Q: How does a helical minibinder grip the face of a galectin's β-sheet, where oily side chains that favor burial lie among polar ones that need water or a hydrogen-bond partner?

The galectin target is: MDSLPNPYLQSVSLTVCYMVKIKANLLSPFGKNPELQVDFGTGTGQGGDIPFRFWYCDGIVVMNTLKDGSWGKEQKLHTEAFVPGQPFELQFLVLENEYQVFVNNKPICQFAHRLPLQSVKMLDVRGDIVLTSVDTL

The starting binder, of 70 residues, is: NPPPPGTPAGRAAARALAFQREALRRAHERRARHRRERLTKSRDPKESLREEQEDTRSIAIVERLIRRVQ

Folding the sequences together gives this model.
């Protein structure tokens, strides 16, 4: 077992204290900053709502919600947590009022629910990564 | 009110808390390591102090997050 598909899609059903653990290697492609995207989506394919998108590139995390075809207000932060060419563990802990986000067991941010956590039906992991595991608990 | 420990919800809450407590433990270990590096001058003291201060903030953050689970 070498790596998982990229993009990686998995049906999920979120509950309070649900946890997602993603293990991957962040690539270091020549002439490009590697990207990483994790979507907690509704599972309705293209054009469906995205309760929570986590996007990373070049030291910047951007989080948002897509509802009825419109993106909400971006929540941005700078982080040194991801290093091109290095393995990482990305964890999402789903709580009553928010997602808590950790990289290598270090807290980096939180994202308050804008859409009900119960509306999330699909996990989508993609980017400039070699994905080694996705564990849901 | 936390769910009973023997239920699926109780087990999930216990795992979440254990994960957060492990994150806290690691933050304390990093802070101790960075403090040692600063005091022994094995690295640039400004960088060691910056890292130690970041660890202090991480500890405070995780402590706050643990309270939100309960």
């Amino acid at each position: 077992m070498d790596s998982l598909p990229n993009p990686y899609l998995q049906s999920v059903s979120l509950t309070v204290c649900y946890m997602v653990k993603i293990k991957a290697n962040l690539l270091s492609p020549f002439g490009k900053n590697p990207e990483l995207q994790v979507d907690f989506g509704t599972g309705t394919g293209q054009g469906g709502d995205i309760p929570f998108r986590f996007w990373y590139c070049d030291g910047i995390v951007v989080m948002n919600t897509l509802k009825d075809g419109s993106w909400g207000k971006e929540q941005k932060l700078h982080t040194e947590a991801f290093v091109p060419g290095q393995p990482f563990e990305l964890q999402f802990l789903v709580l009553e009022n928010e997602y808590q986000v950790f990289v290598n067991n270090k807290p980096i941010c939180q994202f308050a629910h804008r859409l009900p956590l119960q509306s999330v039906k699909m996990l989508d992991v993609r980017g400039d990564i070699v994905l080694t595991s996705v564990d849901t608990l | 009110n936390p769910p009973p420990p023997g239920t699926p919800a109780g087990r999930a809450a216990a795992r979440a808390l254990a994960f957060q407590r492990e994150a806290l433990r690691r933050a304390h270990e990093r802070r101790a390591r960075h403090r040692r590096e600063r005091l022994t001058k094995s690295r640039d003291p400004k960088e060691s102090l910056r890292e130690e201060q970041e660890d202090t903030r991480s500890i405070a953050i995780v402590e706050r997050l643990i309270r939100r689970v309960q």

A: It lays two helices across the strands and neighboring loops, so its side chains must suit both kinds of surface. All structures and outcomes here are computed rather than measured.

Q: Does p.Ala13Ile in the binder help or harm binding?

A: It is predicted to help greatly, and becomes the current lead. Position 13, in the first helix, only grazes target Cys17 with either side chain. Elsewhere, binder Arg15 gains contact with target Leu137 and binder Val69 with Cys17, while binder Gln20 loses its hydrogen bond to target Gln100. These and other rearrangements do not clearly explain so large a gain.

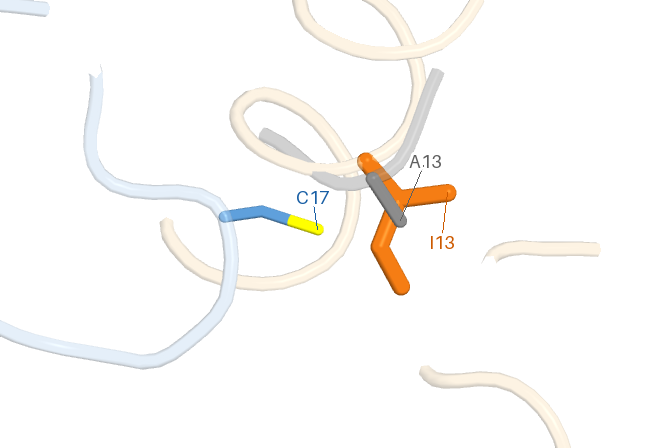
The p.Ala13Ile substitution is shown near target Cys17, with the old side chain gray, the new one orange and target residues blue. In every panel, a dashed line is a polar contact in that particular model; the text goes by what most predictions agree on, which may be fewer bonds.

Q: Might p.Glu54Arg make this a weaker or a stronger binder?

A: Much weaker, by prediction. Glu54, in the second helix, has no steady target contact, yet with arginine the binder cannot be placed reliably. Repulsion from target Lys106 after the charge reversal is one possible reason.

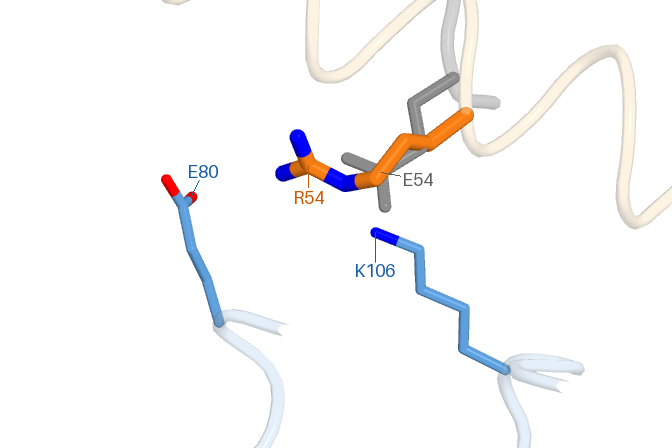
The p.Glu54Arg variant is laid onto the earlier pose, with target Glu80 and Lys106.

Q: What is the verdict on p.Arg26Lys + p.Leu65Met: tighter, looser or the same?

A: Looser, as modelled. In the first helix, Lys26 still touches target Asn105 but lacks arginine's hydrogen bond to it. In the second, Met65 keeps leucine's contact with target Gln100 and also reaches Phe102, Pro107 and Gln110. Broader contact is no guarantee of improvement, though neither substitution can be blamed alone.

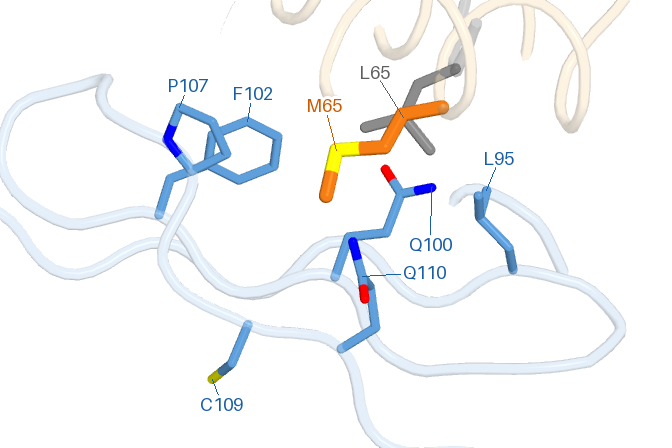
The p.Leu65Met substitution is shown with target residues including Gln100, Phe102, Pro107 and Gln110.

Q: Does p.Ile61Phe leave binding better or worse than in the current lead?

A: Far worse, in the predictions. Ile61, in the second helix, rests against target Pro107, whereas the phenylalanine variant finds no dependable binding position. The rigid ring may be too bulky here.

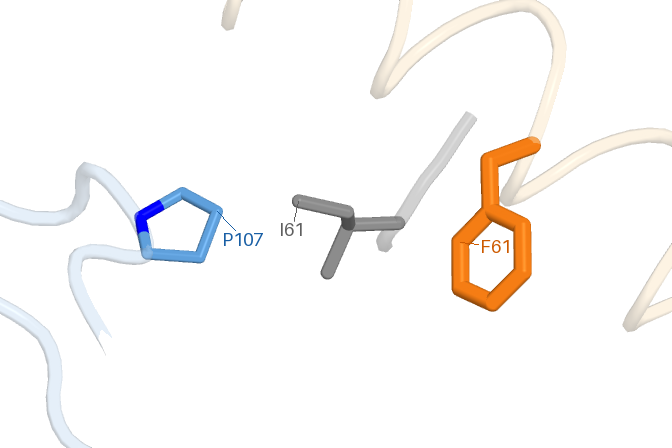
The p.Ile61Phe variant is overlaid on the earlier pose beside target Pro107.

Q: Where does p.Ile61Met belong: stronger binder, weaker binder or no change?

A: Predicted weaker. Methionine preserves the contact with target Pro107, although binder Ala23 loses touch with target Asn105. Compact, branched isoleucine may fit against the proline better than either a flexible chain or an aromatic ring.

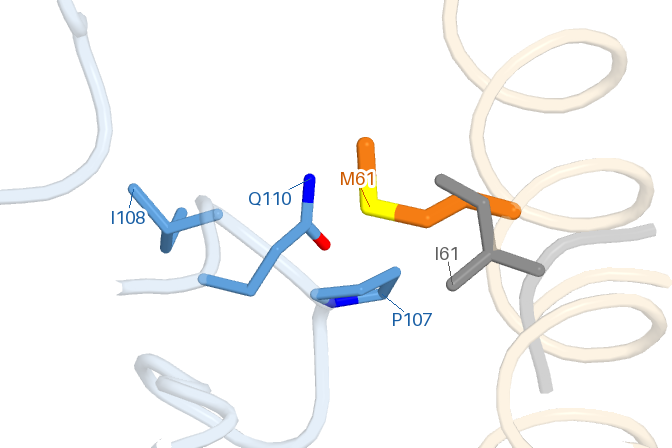
The p.Ile61Met substitution is shown with target Pro107, Ile108 and Gln110.

Q: Tell me plainly whether p.Arg15Tyr helps or harms.

A: It harms predicted binding severely. Arg15, in the first helix, lies against target Leu137, which tyrosine hardly reaches. The binder also shifts, and its Arg26 loses both packing and hydrogen bonding with target Asn105. Perhaps the ring cannot settle where arginine's flexible chain does.

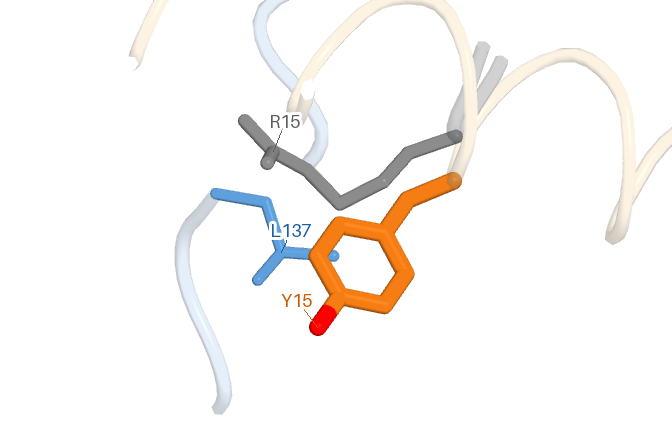
The p.Arg15Tyr substitution is shown beside target Leu137.

Q: Would p.Arg15Val weaken or strengthen the binder?

A: It is expected to weaken it. Valine touches target Leu137 as arginine does, so the contacts leave the loss unexplained. Arginine's length or charge may matter, and the current lead keeps it.

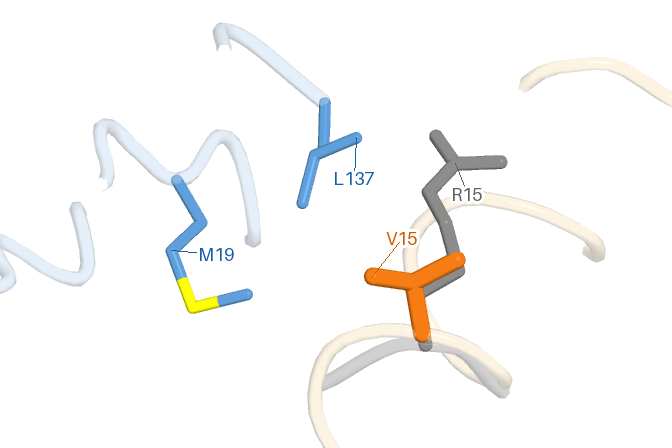
The p.Arg15Val substitution is shown with target Met19 and Leu137.

Q: Is binding tighter, looser or the same with p.Arg26Glu + p.Lys41Gly?

A: Tighter, as computed, and both join Ile13 in the current lead. Like arginine, Glu26 touches and hydrogen-bonds to target Asn105. Binder position 41, in a loop, makes no lasting target contact before or after. Less positive charge might suit a site containing target Lys106, or glycine might ease the loop, but their contributions cannot be separated.

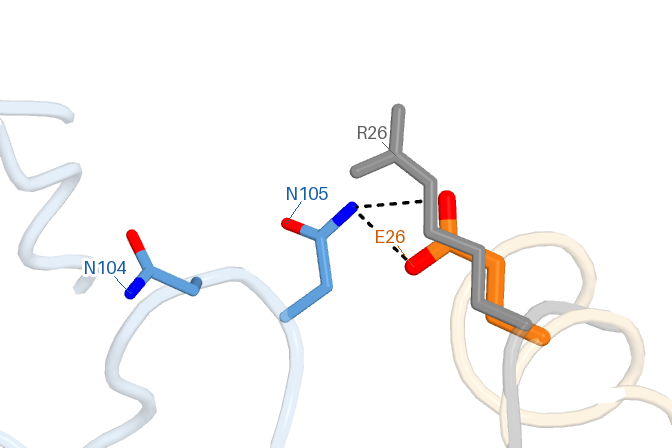
The p.Arg26Glu substitution is shown with target Asn104 and Asn105.

Q: Does p.Ala23Arg + p.Leu65Ile bind better or worse than this lead?

A: Worse, by prediction. Ala23, in the first helix, simply touches target Asn105; arginine adds hydrogen bonds to target Gln91 and Asn105 and contact with Phe102. Ile65 keeps target Gln100 and adds Leu95. However, binder Phe19 loses Gln91 and Phe102, and binder Gln20 loses target Leu93. Arginine may be displacing Phe19, though the pairing leaves the cause uncertain.

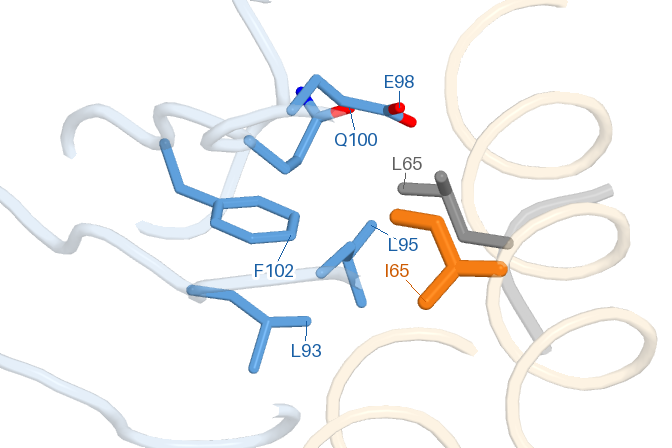
The p.Leu65Ile substitution is shown with target Leu93, Leu95, Glu98, Gln100 and Phe102.

Q: How would you class p.Phe19Leu + p.Ser58Val: stronger, weaker or unchanged?

A: Much weaker, as modelled. Leu19, in the first helix, retains phenylalanine's target partners, Met19, Gln91 and Phe102. Val58, in the second, keeps serine's contact with target Pro107 and adds Lys106. Leucine may fill the space less well, or valine may sit poorly; the contacts do not settle it.

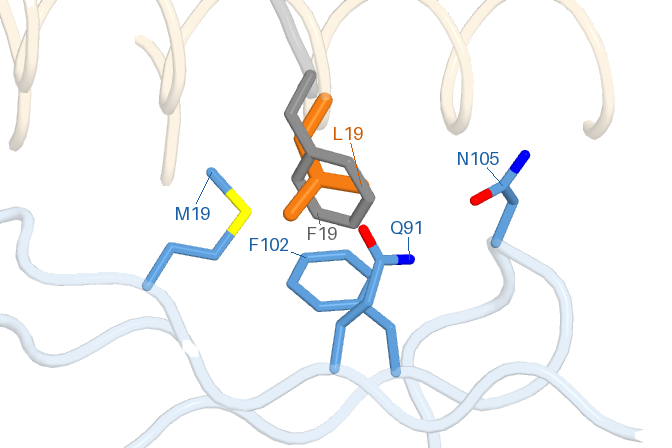
The p.Phe19Leu substitution is shown with target Met19, Gln91, Phe102 and Asn105.

Q: Does p.Glu26Leu help or harm?

A: Neither, really: predicted binding is about equal, and Glu26 stays. Leucine gives up the hydrogen bond to target Asn105 but still leans against it, suggesting that the bond is dispensable.

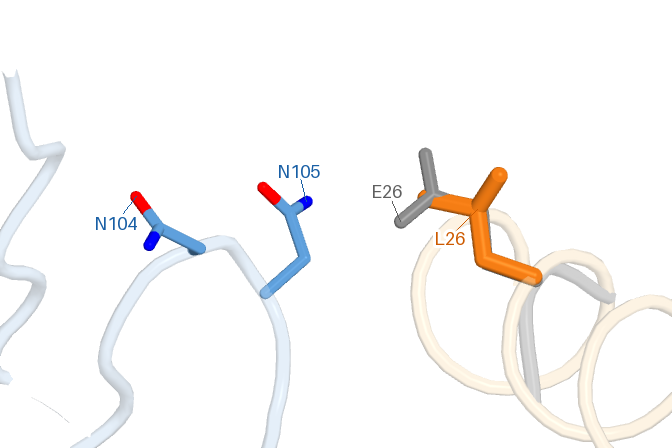
The p.Glu26Leu substitution is shown beside target Asn104 and Asn105.

Q: Might p.Phe19Ser + p.Glu26Ile give a stronger or a weaker binder?

A: A weaker one, the predictions say. Little Ser19 keeps target Met19 but loses Gln91 and Phe102, while Ile26 touches target Asn105 without the hydrogen bond. Since leucine is tolerated at 26, the missing aromatic ring is the likelier cause, though it is not tested alone.

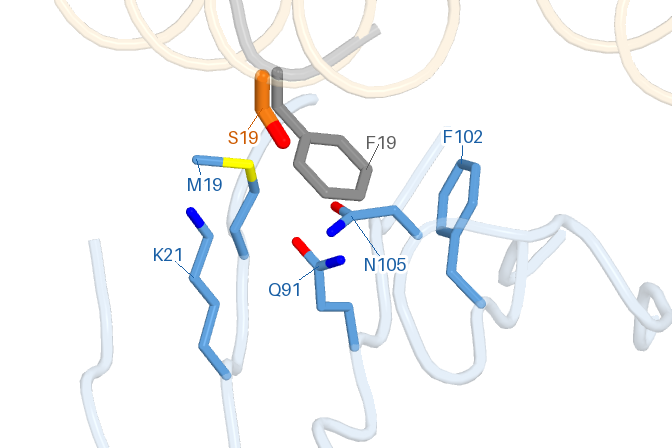
The p.Phe19Ser substitution is shown with target Met19, Lys21, Gln91, Phe102 and Asn105.

Q: Give a verdict on p.Leu65His: tighter, looser or the same?

A: Far looser, as computed. Histidine keeps leucine's contact with target Gln100 and even adds a hydrogen bond to it. Partly burying a polar ring near the target's hydrophobic residues may cost more than that bond repays.

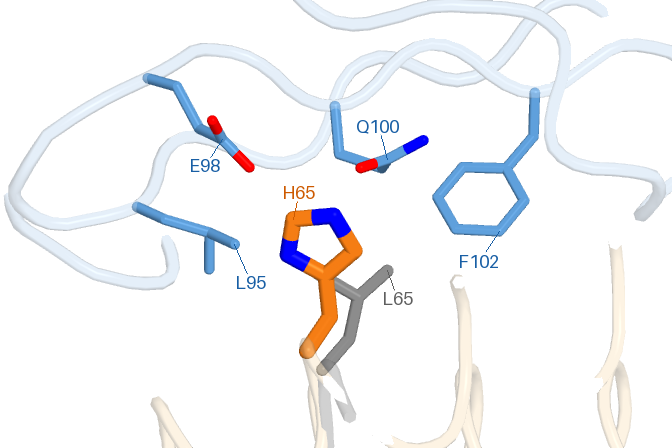
The p.Leu65His substitution is shown with target Leu95, Glu98, Gln100 and Phe102.

Q: Is p.Gln20Leu better or worse than the current lead?

A: Better in predicted binding, so it is carried forward. Gln20, in the first helix, touches target Leu93; leucine touches both Leu93 and Phe102. A nonpolar side chain plausibly covers this oily patch better than an amide.

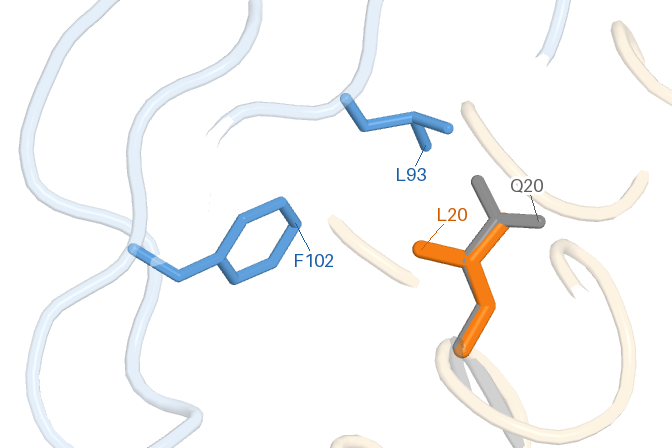
The p.Gln20Leu substitution is shown with target Leu93 and Phe102.

Q: Does p.Ala32Gly count as stronger, weaker or no change?

A: No appreciable change is predicted, and alanine stays. Neither residue makes steady target contact from this first-helix position, which fits the result.

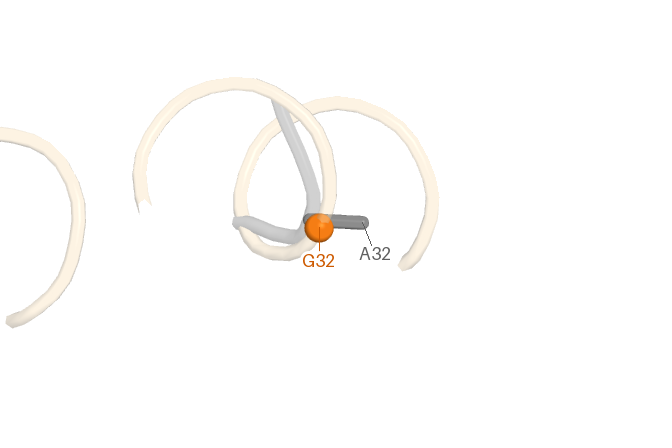
The p.Ala32Gly substitution is shown with no target residue close enough to draw.

Q: Does p.Ala23Tyr help or harm binding?

A: It is predicted to harm it greatly. Tyrosine keeps alanine's contact with target Asn105 and adds Pro107, but binder Glu26 loses its packing and hydrogen bond with Asn105, and binder Arg30 parts from target Lys106. As with arginine here, bulk seems to disturb neighboring contacts.

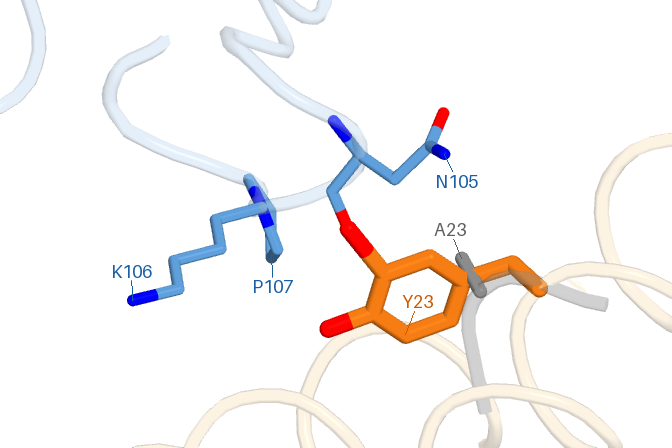
The p.Ala23Tyr substitution is shown with target Asn105, Lys106 and Pro107.

Q: Which variant ranks best overall?

A: The one carrying p.Ala13Ile + p.Gln20Leu + p.Arg26Glu + p.Lys41Gly. Its interface is modelled with confidence, and its predicted binding is far better than the starting design's.

Its sequence is: NPPPPGTPAGRAIARALAFLREALREAHERRARHRRERLTGSRDPKESLREEQEDTRSIAIVERLIRRVQ

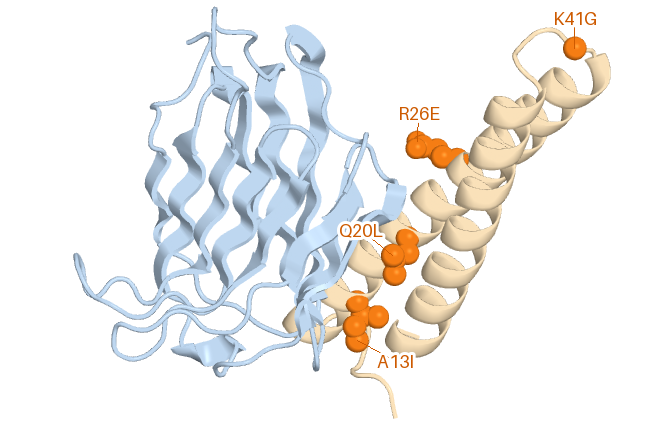
The final complex is shown with the target pale blue, the binder pale orange and side chains that differ from the start as orange spheres.

Q: What does this target want from a binder?

A: On the first helix, the predictions favor Ile13 near target Cys17, Arg15 against target Leu137, and nonpolar Leu20 over target Leu93 and Phe102. Aromatic Phe19 appears preferred against target Met19, Gln91 and Phe102, although that evidence comes from paired substitutions. Binder position 23 does best small, while 26 accepts glutamate or leucine beside target Asn105.

On the second helix, they favor aliphatic side chains, Ile61 against target Pro107 and Leu65 against target Gln100. Binder Arg68 also forms a salt bridge with target Glu98, though no variant tests it. The predictions argue against arginine at binder position 54, against the rings tried at 15, 23, 61 and 65, and against adding hydrogen bonds at the expense of hydrophobic fit.